Designing a minibinder for an ACT domain-containing protein

This site poses a problem of nonpolar fit: a binder must cover a largely hydrophobic helix, its flanking loops and a strand that mixes aromatic and polar side chains. The target is an ACT domain-containing protein from Alphaproteobacteria.

Target sequence: MTAFLGASPVSNYQIVSCFSVSAAVDPSVMPRVMAVFAQLGFVPDKWYSTIDGLDGDKLIIDIQMGGLNGSQAEHLAQSIRQIVQVDTVLTSEKRPLATLAHD

Starting sequence of the 88-residue minibinder: DEDDLDEINELLEEFLELMEKIMEEVFSNQPDGFEPLFKLMAKLIEKLKKLVEKSDEDDEKLERKYKLLKKFFKLFIKSFKEFAEQLD

In silico complex, binder last:
Amino acid sequence: MTAFLGASPVSNYQIVSCFSVSAAVDPSVMPRVMAVFAQLGFVPDKWYSTIDGLDGDKLIIDIQMGGLNGSQAEHLAQSIRQIVQVDTVLTSEKRPLATLAHD
Amino acid sequence: DEDDLDEINELLEEFLELMEKIMEEVFSNQPDGFEPLFKLMAKLIEKLKKLVEKSDEDDEKLERKYKLLKKFFKLFIKSFKEFAEQLD
Repeated sequence: MTAFLGASPVSNYQIVSCFSVSAAVDPSVMPRVMAVFAQLGFVPDKWYSTIDGLDGDKLIIDIQMGGLNGSQAEHLAQSIRQIVQVDTVLTSEKRPLATLAHD
Repeated sequence: DEDDLDEINELLEEFLELMEKIMEEVFSNQPDGFEPLFKLMAKLIEKLKKLVEKSDEDDEKLERKYKLLKKFFKLFIKSFKEFAEQLD
């Protein structure tokens, strides 16, 4: 029995960068955040915008994108933070289950 | 070609300005104002497509910018529809 497991990595091993943007409710915010990604040649995999927060007066933008390294994700986050209407940018990473735990 | 790159940057600016106007209509709760703005965005995408088709060199930079803006247009439409439904 020669199982051809190969040296190929598990296909779902990809770090997904997540950005949670909290900003003033202002019509310019979504376009400006999109422009940060566009200027660097990146297209988010997922984008979700909602009005929320404690009093419903915050624009929340949740963005996910795979294939970014740590330097790229940090650069994107810092660029988004420079938008005047943006209050905070929280970043995190998602890792697919059932992958090799090798850095 | 520098003139083609300048035109692409202008199209990007127009695209972003239209996105802002669409968001202004959402925040003003004027849903009948969306369709003309979406039609203008579609015209900008078609203009970019024609620029790519006119390139004698099949410039990879122009093709990448076209694909990028097309993907952002689709992303914005999807995100806009989901967002606008929350403001009902």

None of these binders has been made or tested, so structures and binding effects alike are predictions. The binder meets the target through its first and third helices. Each candidate adds mutations to the incumbent, the best binder so far.

1. Problem: Binder Ser79, in helix 3, rests against target Trp47. Does the S79V candidate bind less well than the starting design? Solution: No, it is predicted to bind better and becomes the incumbent. Valine keeps Trp47 and adds target Met34, while binder Glu20 gains target Pro31. A small nonpolar branch probably suits these neighbours better than a hydroxyl.

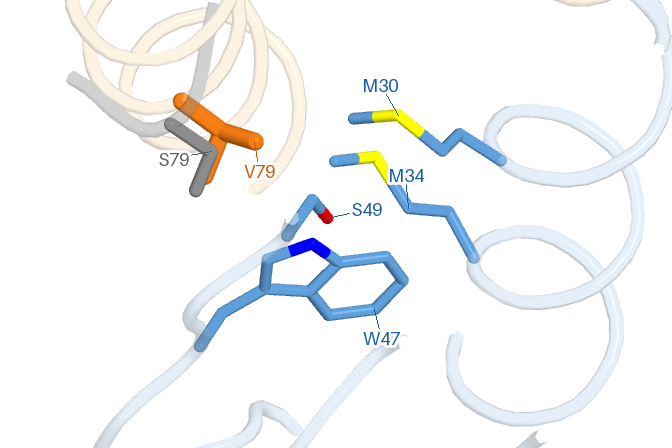
S79V near target Met34 and Trp47, with the old side chain gray, the new one orange and target residues blue. Here and below, any dashes link polar atoms that lie close in one sampled model; a bond that most other predictions lack is treated as absent in the text.

2. Problem: Binder Phe72, in helix 3, touches target Met34, Phe37, Ala38, Phe42, Val43 and Pro44. What's the verdict on F72E? Solution: Unfavourable, with far weaker predicted binding. No reliable bound arrangement emerges, plausibly because burying a charge in this oily patch is costly.

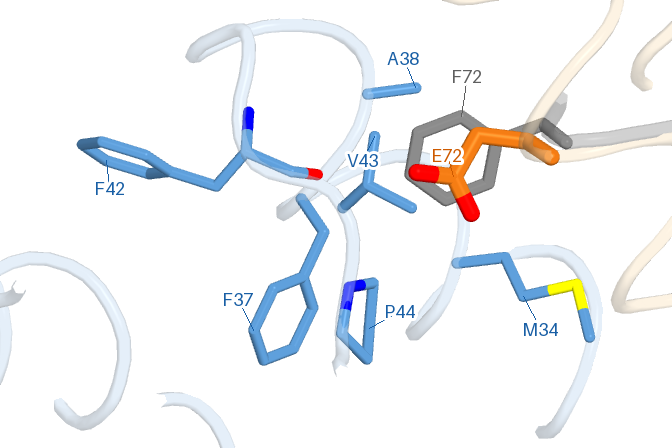
F72E overlaid on the earlier pose, near target Met34, Phe37 and Val43.

3. Problem: In binder helix 1, Glu20 meets target Ser28 and Pro31, and Phe27 meets target Val25, Asp26 and Pro27; binder Phe72 covers the oily patch. How do E20R, F27V and F72N together affect binding? Solution: Very negatively, the prediction says. The binder cannot be placed with confidence. Losing two aromatic rings may matter, but no mutation can be singled out.

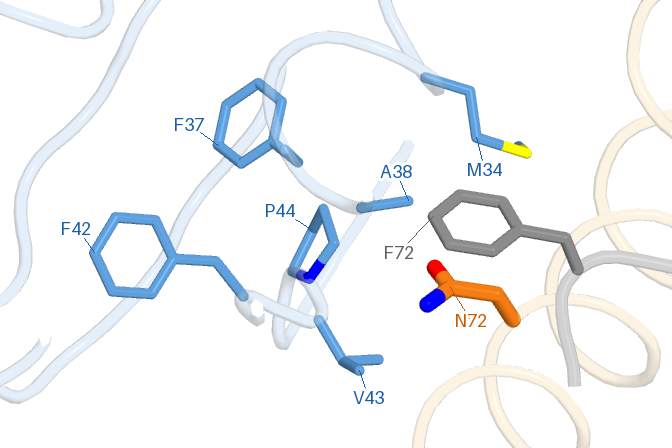
F72N near target Met34, Phe37 and Val43.

4. Problem: Binder Glu24, in helix 1, touches target Pro27. Does the E24P candidate outperform the incumbent? Solution: No, it is predicted to underperform. Proline keeps that contact and binder Lys71 gains a salt bridge to target Asp45, but binder Phe72 loses target Phe37, Phe42 and Pro44. Lacking a backbone amide hydrogen, proline may distort the helix.

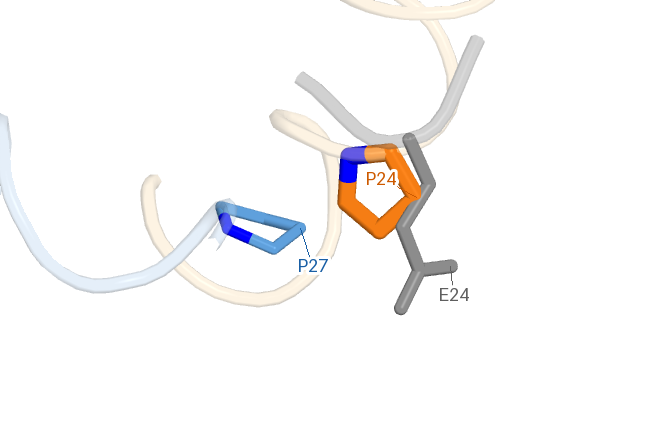
E24P beside target Pro27.

5. Problem: Binder Glu20 lies against target Ser28 and Pro31. Would ordering E20D give me a better binder? Solution: No, a far worse one is expected. Aspartate only grazes Pro31, and binder Phe72 loses target Phe37, Phe42 and Val43. The charge is unchanged, so shorter reach may be responsible.

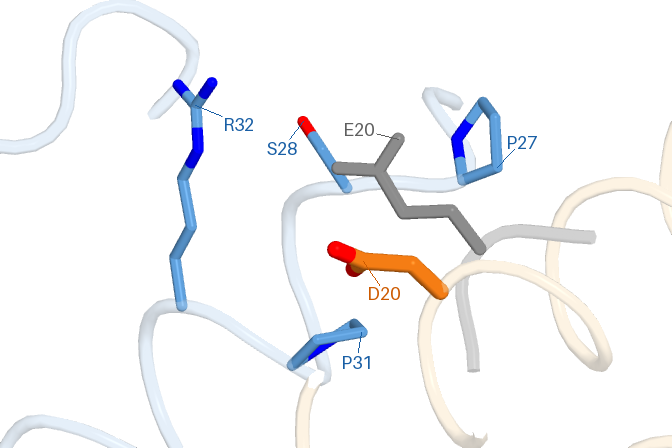
E20D near target Ser28 and Pro31.

6. Problem: Binder Val79 contacts target Met34 and Trp47. What does V79L do to complex formation? Solution: It is predicted to disfavour it. Leucine retains both partners, but binder Glu20 loses target Pro31. The extra bulk may nudge the binder out of position.

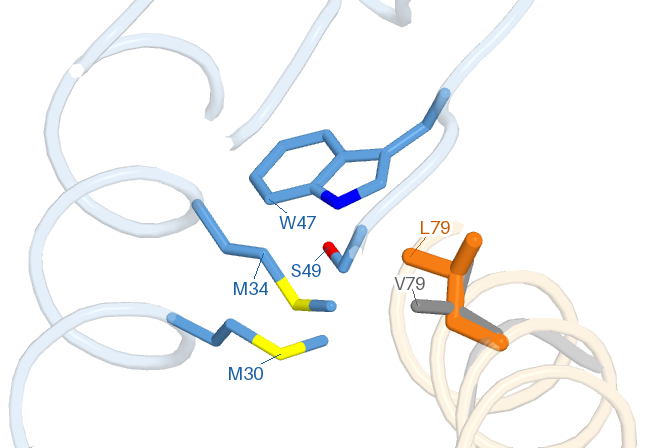
V79L near target Met34 and Trp47.

7. Problem: In binder helix 3, Phe72 covers the oily patch, Phe76 touches target Met34, and Val79 touches Met34 and Trp47. Does a candidate with F72M, F76L and V79A bind less well than the incumbent? Solution: Yes, far less well, as modelled. Met72 loses target Phe42, Leu76 keeps Met34, and Ala79 keeps only Trp47, with gains and losses elsewhere. Together, the smaller side chains probably leave the interface underfilled.

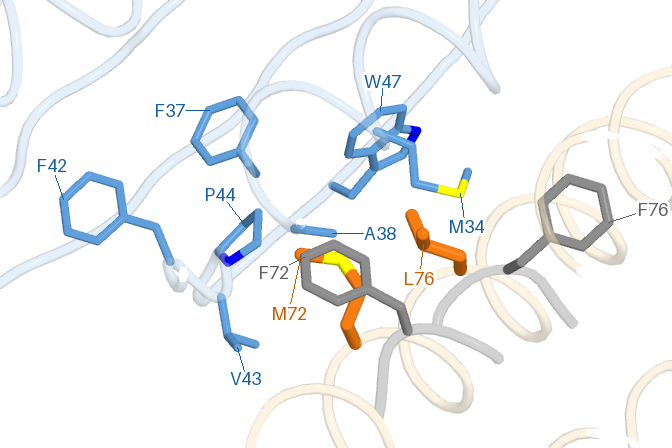
F72M and F76L near target Met34, Phe37 and Trp47.

8. Problem: Binder Leu16, in helix 1, touches target Ala35. What's the verdict on L16F? Solution: Favourable: predicted binding improves, and this candidate becomes the incumbent. Phenylalanine spans target Met34, Ala35 and Ala38. The small alanines probably leave room for a broad ring to lie along the helix.

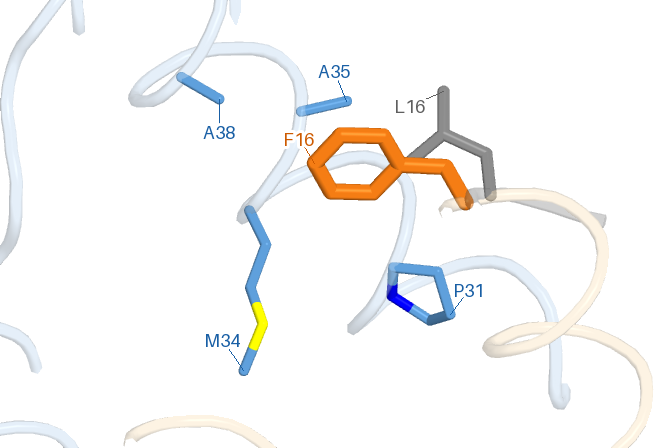
L16F near target Met34, Ala35 and Ala38.

9. Problem: Binder Met19, in helix 1, sits against target Pro31 and Met34. How would you describe the impact of M19L? Solution: Negative, according to the prediction. Leucine keeps only Pro31, suggesting that its branched chain cannot match methionine's flexible reach.

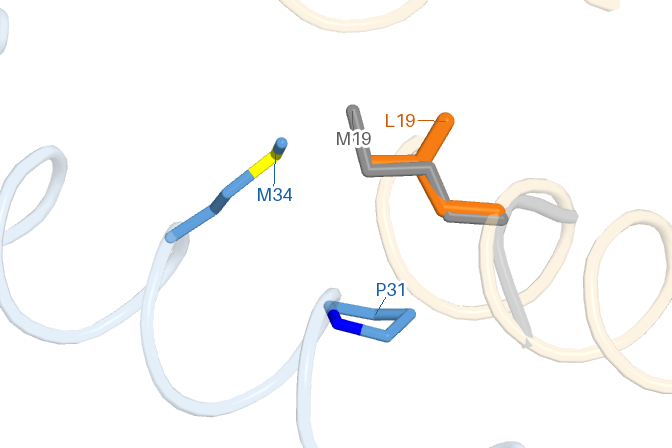
M19L beside target Pro31 and Met34.

10. Problem: Binder Leu12, in helix 1, has no steady target partner; in helix 3, Leu68 touches target Ala38 and Gly41, and Phe72 covers the oily patch. Does combining L12R, L68V and F72I beat the incumbent? Solution: Yes, it is predicted to bind better, and all three mutations carry forward. Arg12 brushes target Ala35 and Gln39, Val68 adds target Val43, and Ile72 keeps only target Met34, Ala38 and Val43. The branched pair may fit well together, but the contacts neither clearly explain the gain nor assign the credit.

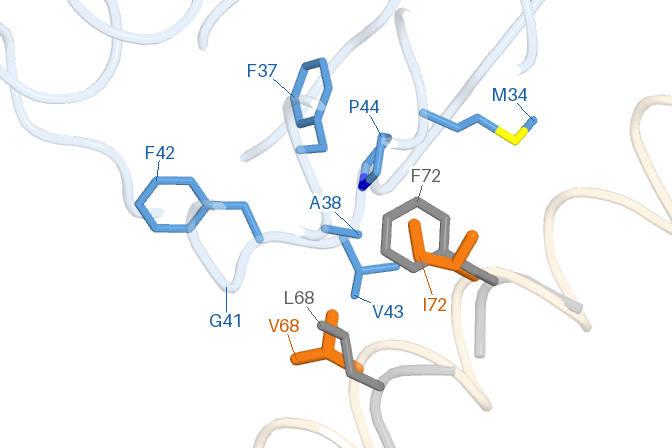
F72I and L68V near target Met34, Ala38, Gly41 and Val43.

11. Problem: Binder Phe27 covers the target's Val25 to Pro27 loop. In helix 3, Leu75 touches target Met34, Pro44 and Trp47, and Phe83 touches target Ser49, Thr50, Ile51 and Leu59. Would F27L, L75F and F83L give me a better binder? Solution: No, a much worse one is predicted. The model yields no trustworthy complex. Reshaping three contact points may spoil the fit, though this candidate cannot separate their effects.

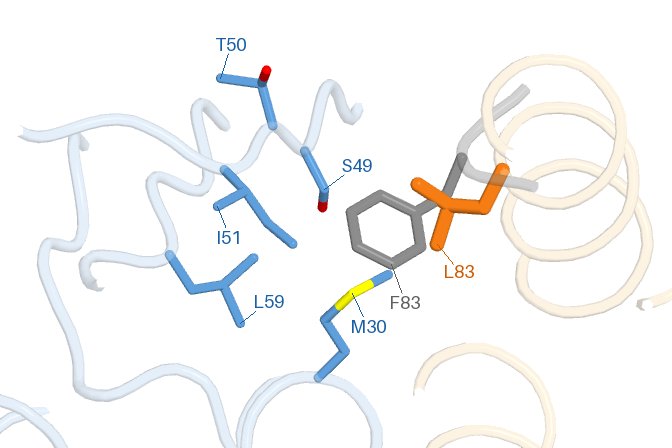
F83L overlaid on the earlier pose, near target Ser49, Thr50, Ile51 and Leu59.

12. Problem: Binder Met19 bridges target Pro31 and Met34. What does M19A mean for complex formation? Solution: Formation is predicted to be strongly disfavoured. Alanine makes no lasting contact and the binder shifts: its Val68 loses target Ala38 and Val43, and its Ile72 loses Met34. Methionine's length probably helps seat both helices.

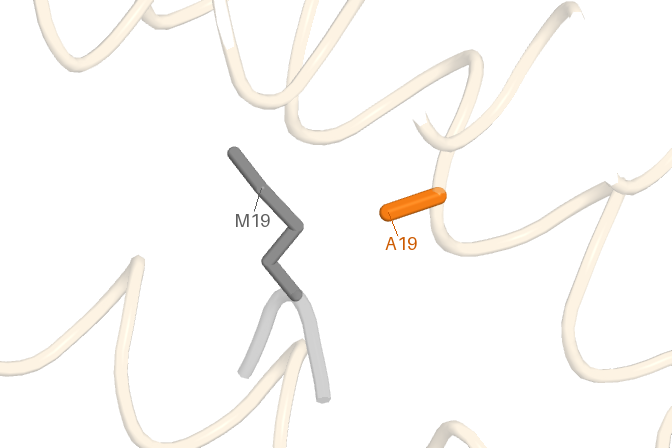
M19A, with the old binder overlaid on the new pose.

13. Problem: Binder Leu75 nestles among target Met34, Pro44 and Trp47. Does the candidate with L75F alone bind less well than the incumbent? Solution: Yes, computed binding is far weaker. No dependable placement is found, perhaps because the rigid ring is too large for this space.

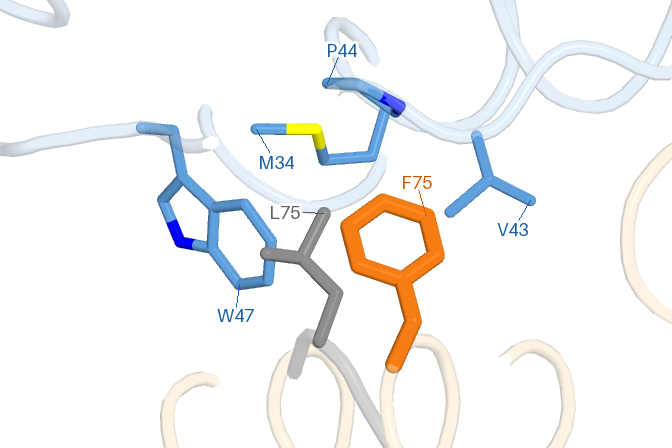
L75F near target Met34, Pro44 and Trp47.

14. Problem: Binder Glu20 touches target Ser28 and Pro31. What's the verdict on E20Q? Solution: Unfavourable, with much weaker predicted binding. Glutamine holds no steady target contact despite its similar length. Taken with E20D, this suggests that both charge and reach matter, although the contacts show no salt bridge to explain why.

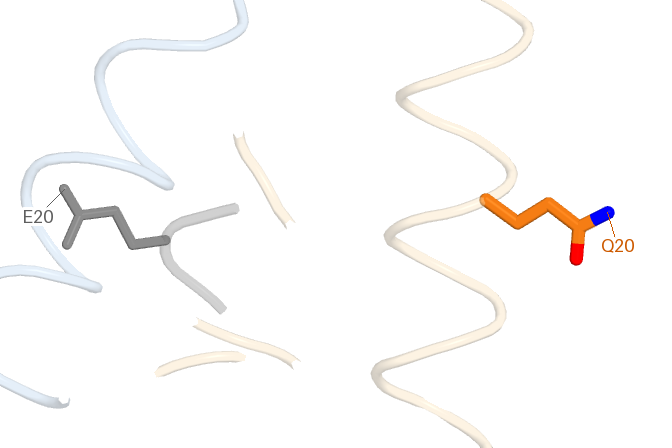
E20Q, with the old binder overlaid on the new pose.

15. Problem: Binder Phe83 lies on target strand residues Ser49, Thr50, Ile51 and Leu59. What is the impact of F83I? Solution: Strongly negative, as modelled. The binder's position becomes uncertain. Isoleucine is also hydrophobic, so the ring's flat shape and reach are probably what count.

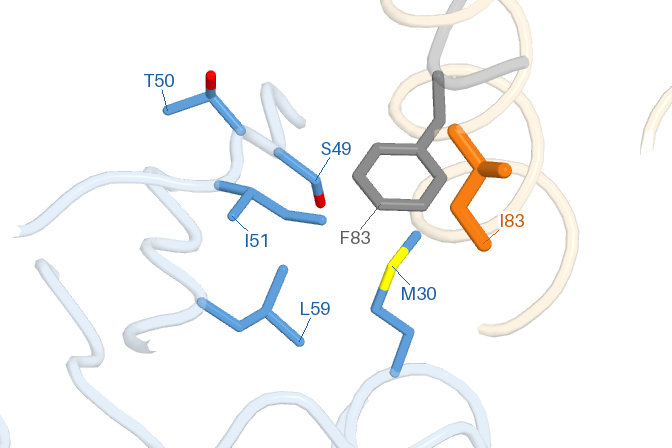
F83I overlaid on the earlier pose, near target Ser49, Thr50, Ile51 and Leu59.

16. Problem: Binder Glu20 meets target Ser28 and Pro31, binder Leu75 meets target Met34, Pro44 and Trp47, and Glu82 in helix 3 just skims Trp47. Does combining E20Q, L75F and E82R outperform the incumbent? Solution: No, it is predicted to fall far short. No convincing complex emerges. E20Q and L75F each do harm alone and probably suffice to explain this, leaving the effect of E82R unknown.

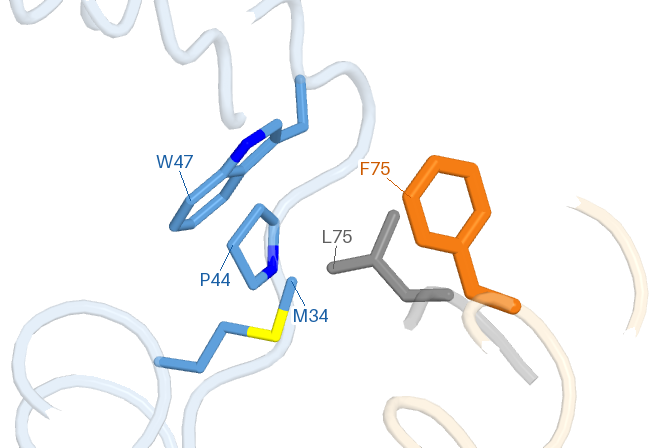
L75F overlaid on the earlier pose, near target Met34, Pro44 and Trp47.

17. Problem: Binder Phe27 rests on target Val25, Asp26 and Pro27. Would ordering F27E give me a better binder? Solution: No, expect a far worse one. The modelled binder finds no reliable seat. Glutamate probably sacrifices nonpolar packing on the loop and may repel Asp26.

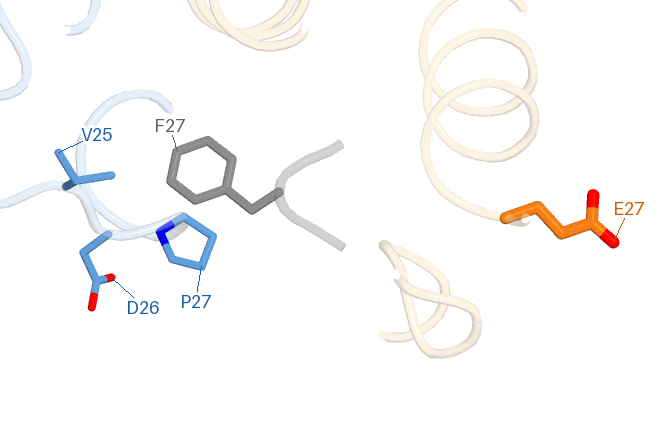
F27E overlaid on the earlier pose, near target Val25, Asp26 and Pro27.

The best design is candidate 10, carrying L12R, L16F, L68V, F72I and S79V. It is predicted to bind far better than the starting design, with a confidently modelled interface.

Final sequence: DEDDLDEINELREEFFELMEKIMEEVFSNQPDGFEPLFKLMAKLIEKLKKLVEKSDEDDEKLERKYKVLKKIFKLFIKVFKEFAEQLD

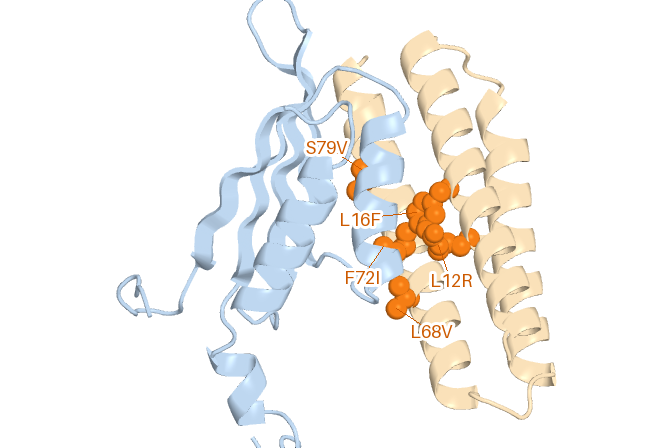
The final complex, with the target pale blue, the binder pale orange and side chains that differ from the start as orange spheres.

On binder helix 1, the predictions favour a broad ring at position 16 over the target's alanines, methionine at 19 reaching target Pro31 and Met34, glutamate at 20, and phenylalanine at 27 on the loop. On helix 3, they favour leucine at 75, valine at 79 against target Met34 and Trp47, and phenylalanine at 83 over the strands. Val68 and Ile72 are supported only as a set with Arg12. Binder Met23 adds packing and Gln86 hydrogen-bonds to target Thr50 and the Ser49 backbone, though neither is varied here.

The predictions argue against charge at binder positions 27 and 72, proline at 24, shorter side chains at 19 and 20, neutral glutamine at 20, extra bulk at 75 and 79, and loss of the ring at 83. Above all, they favour nonpolar side chains closely sized to the spaces around target Met34.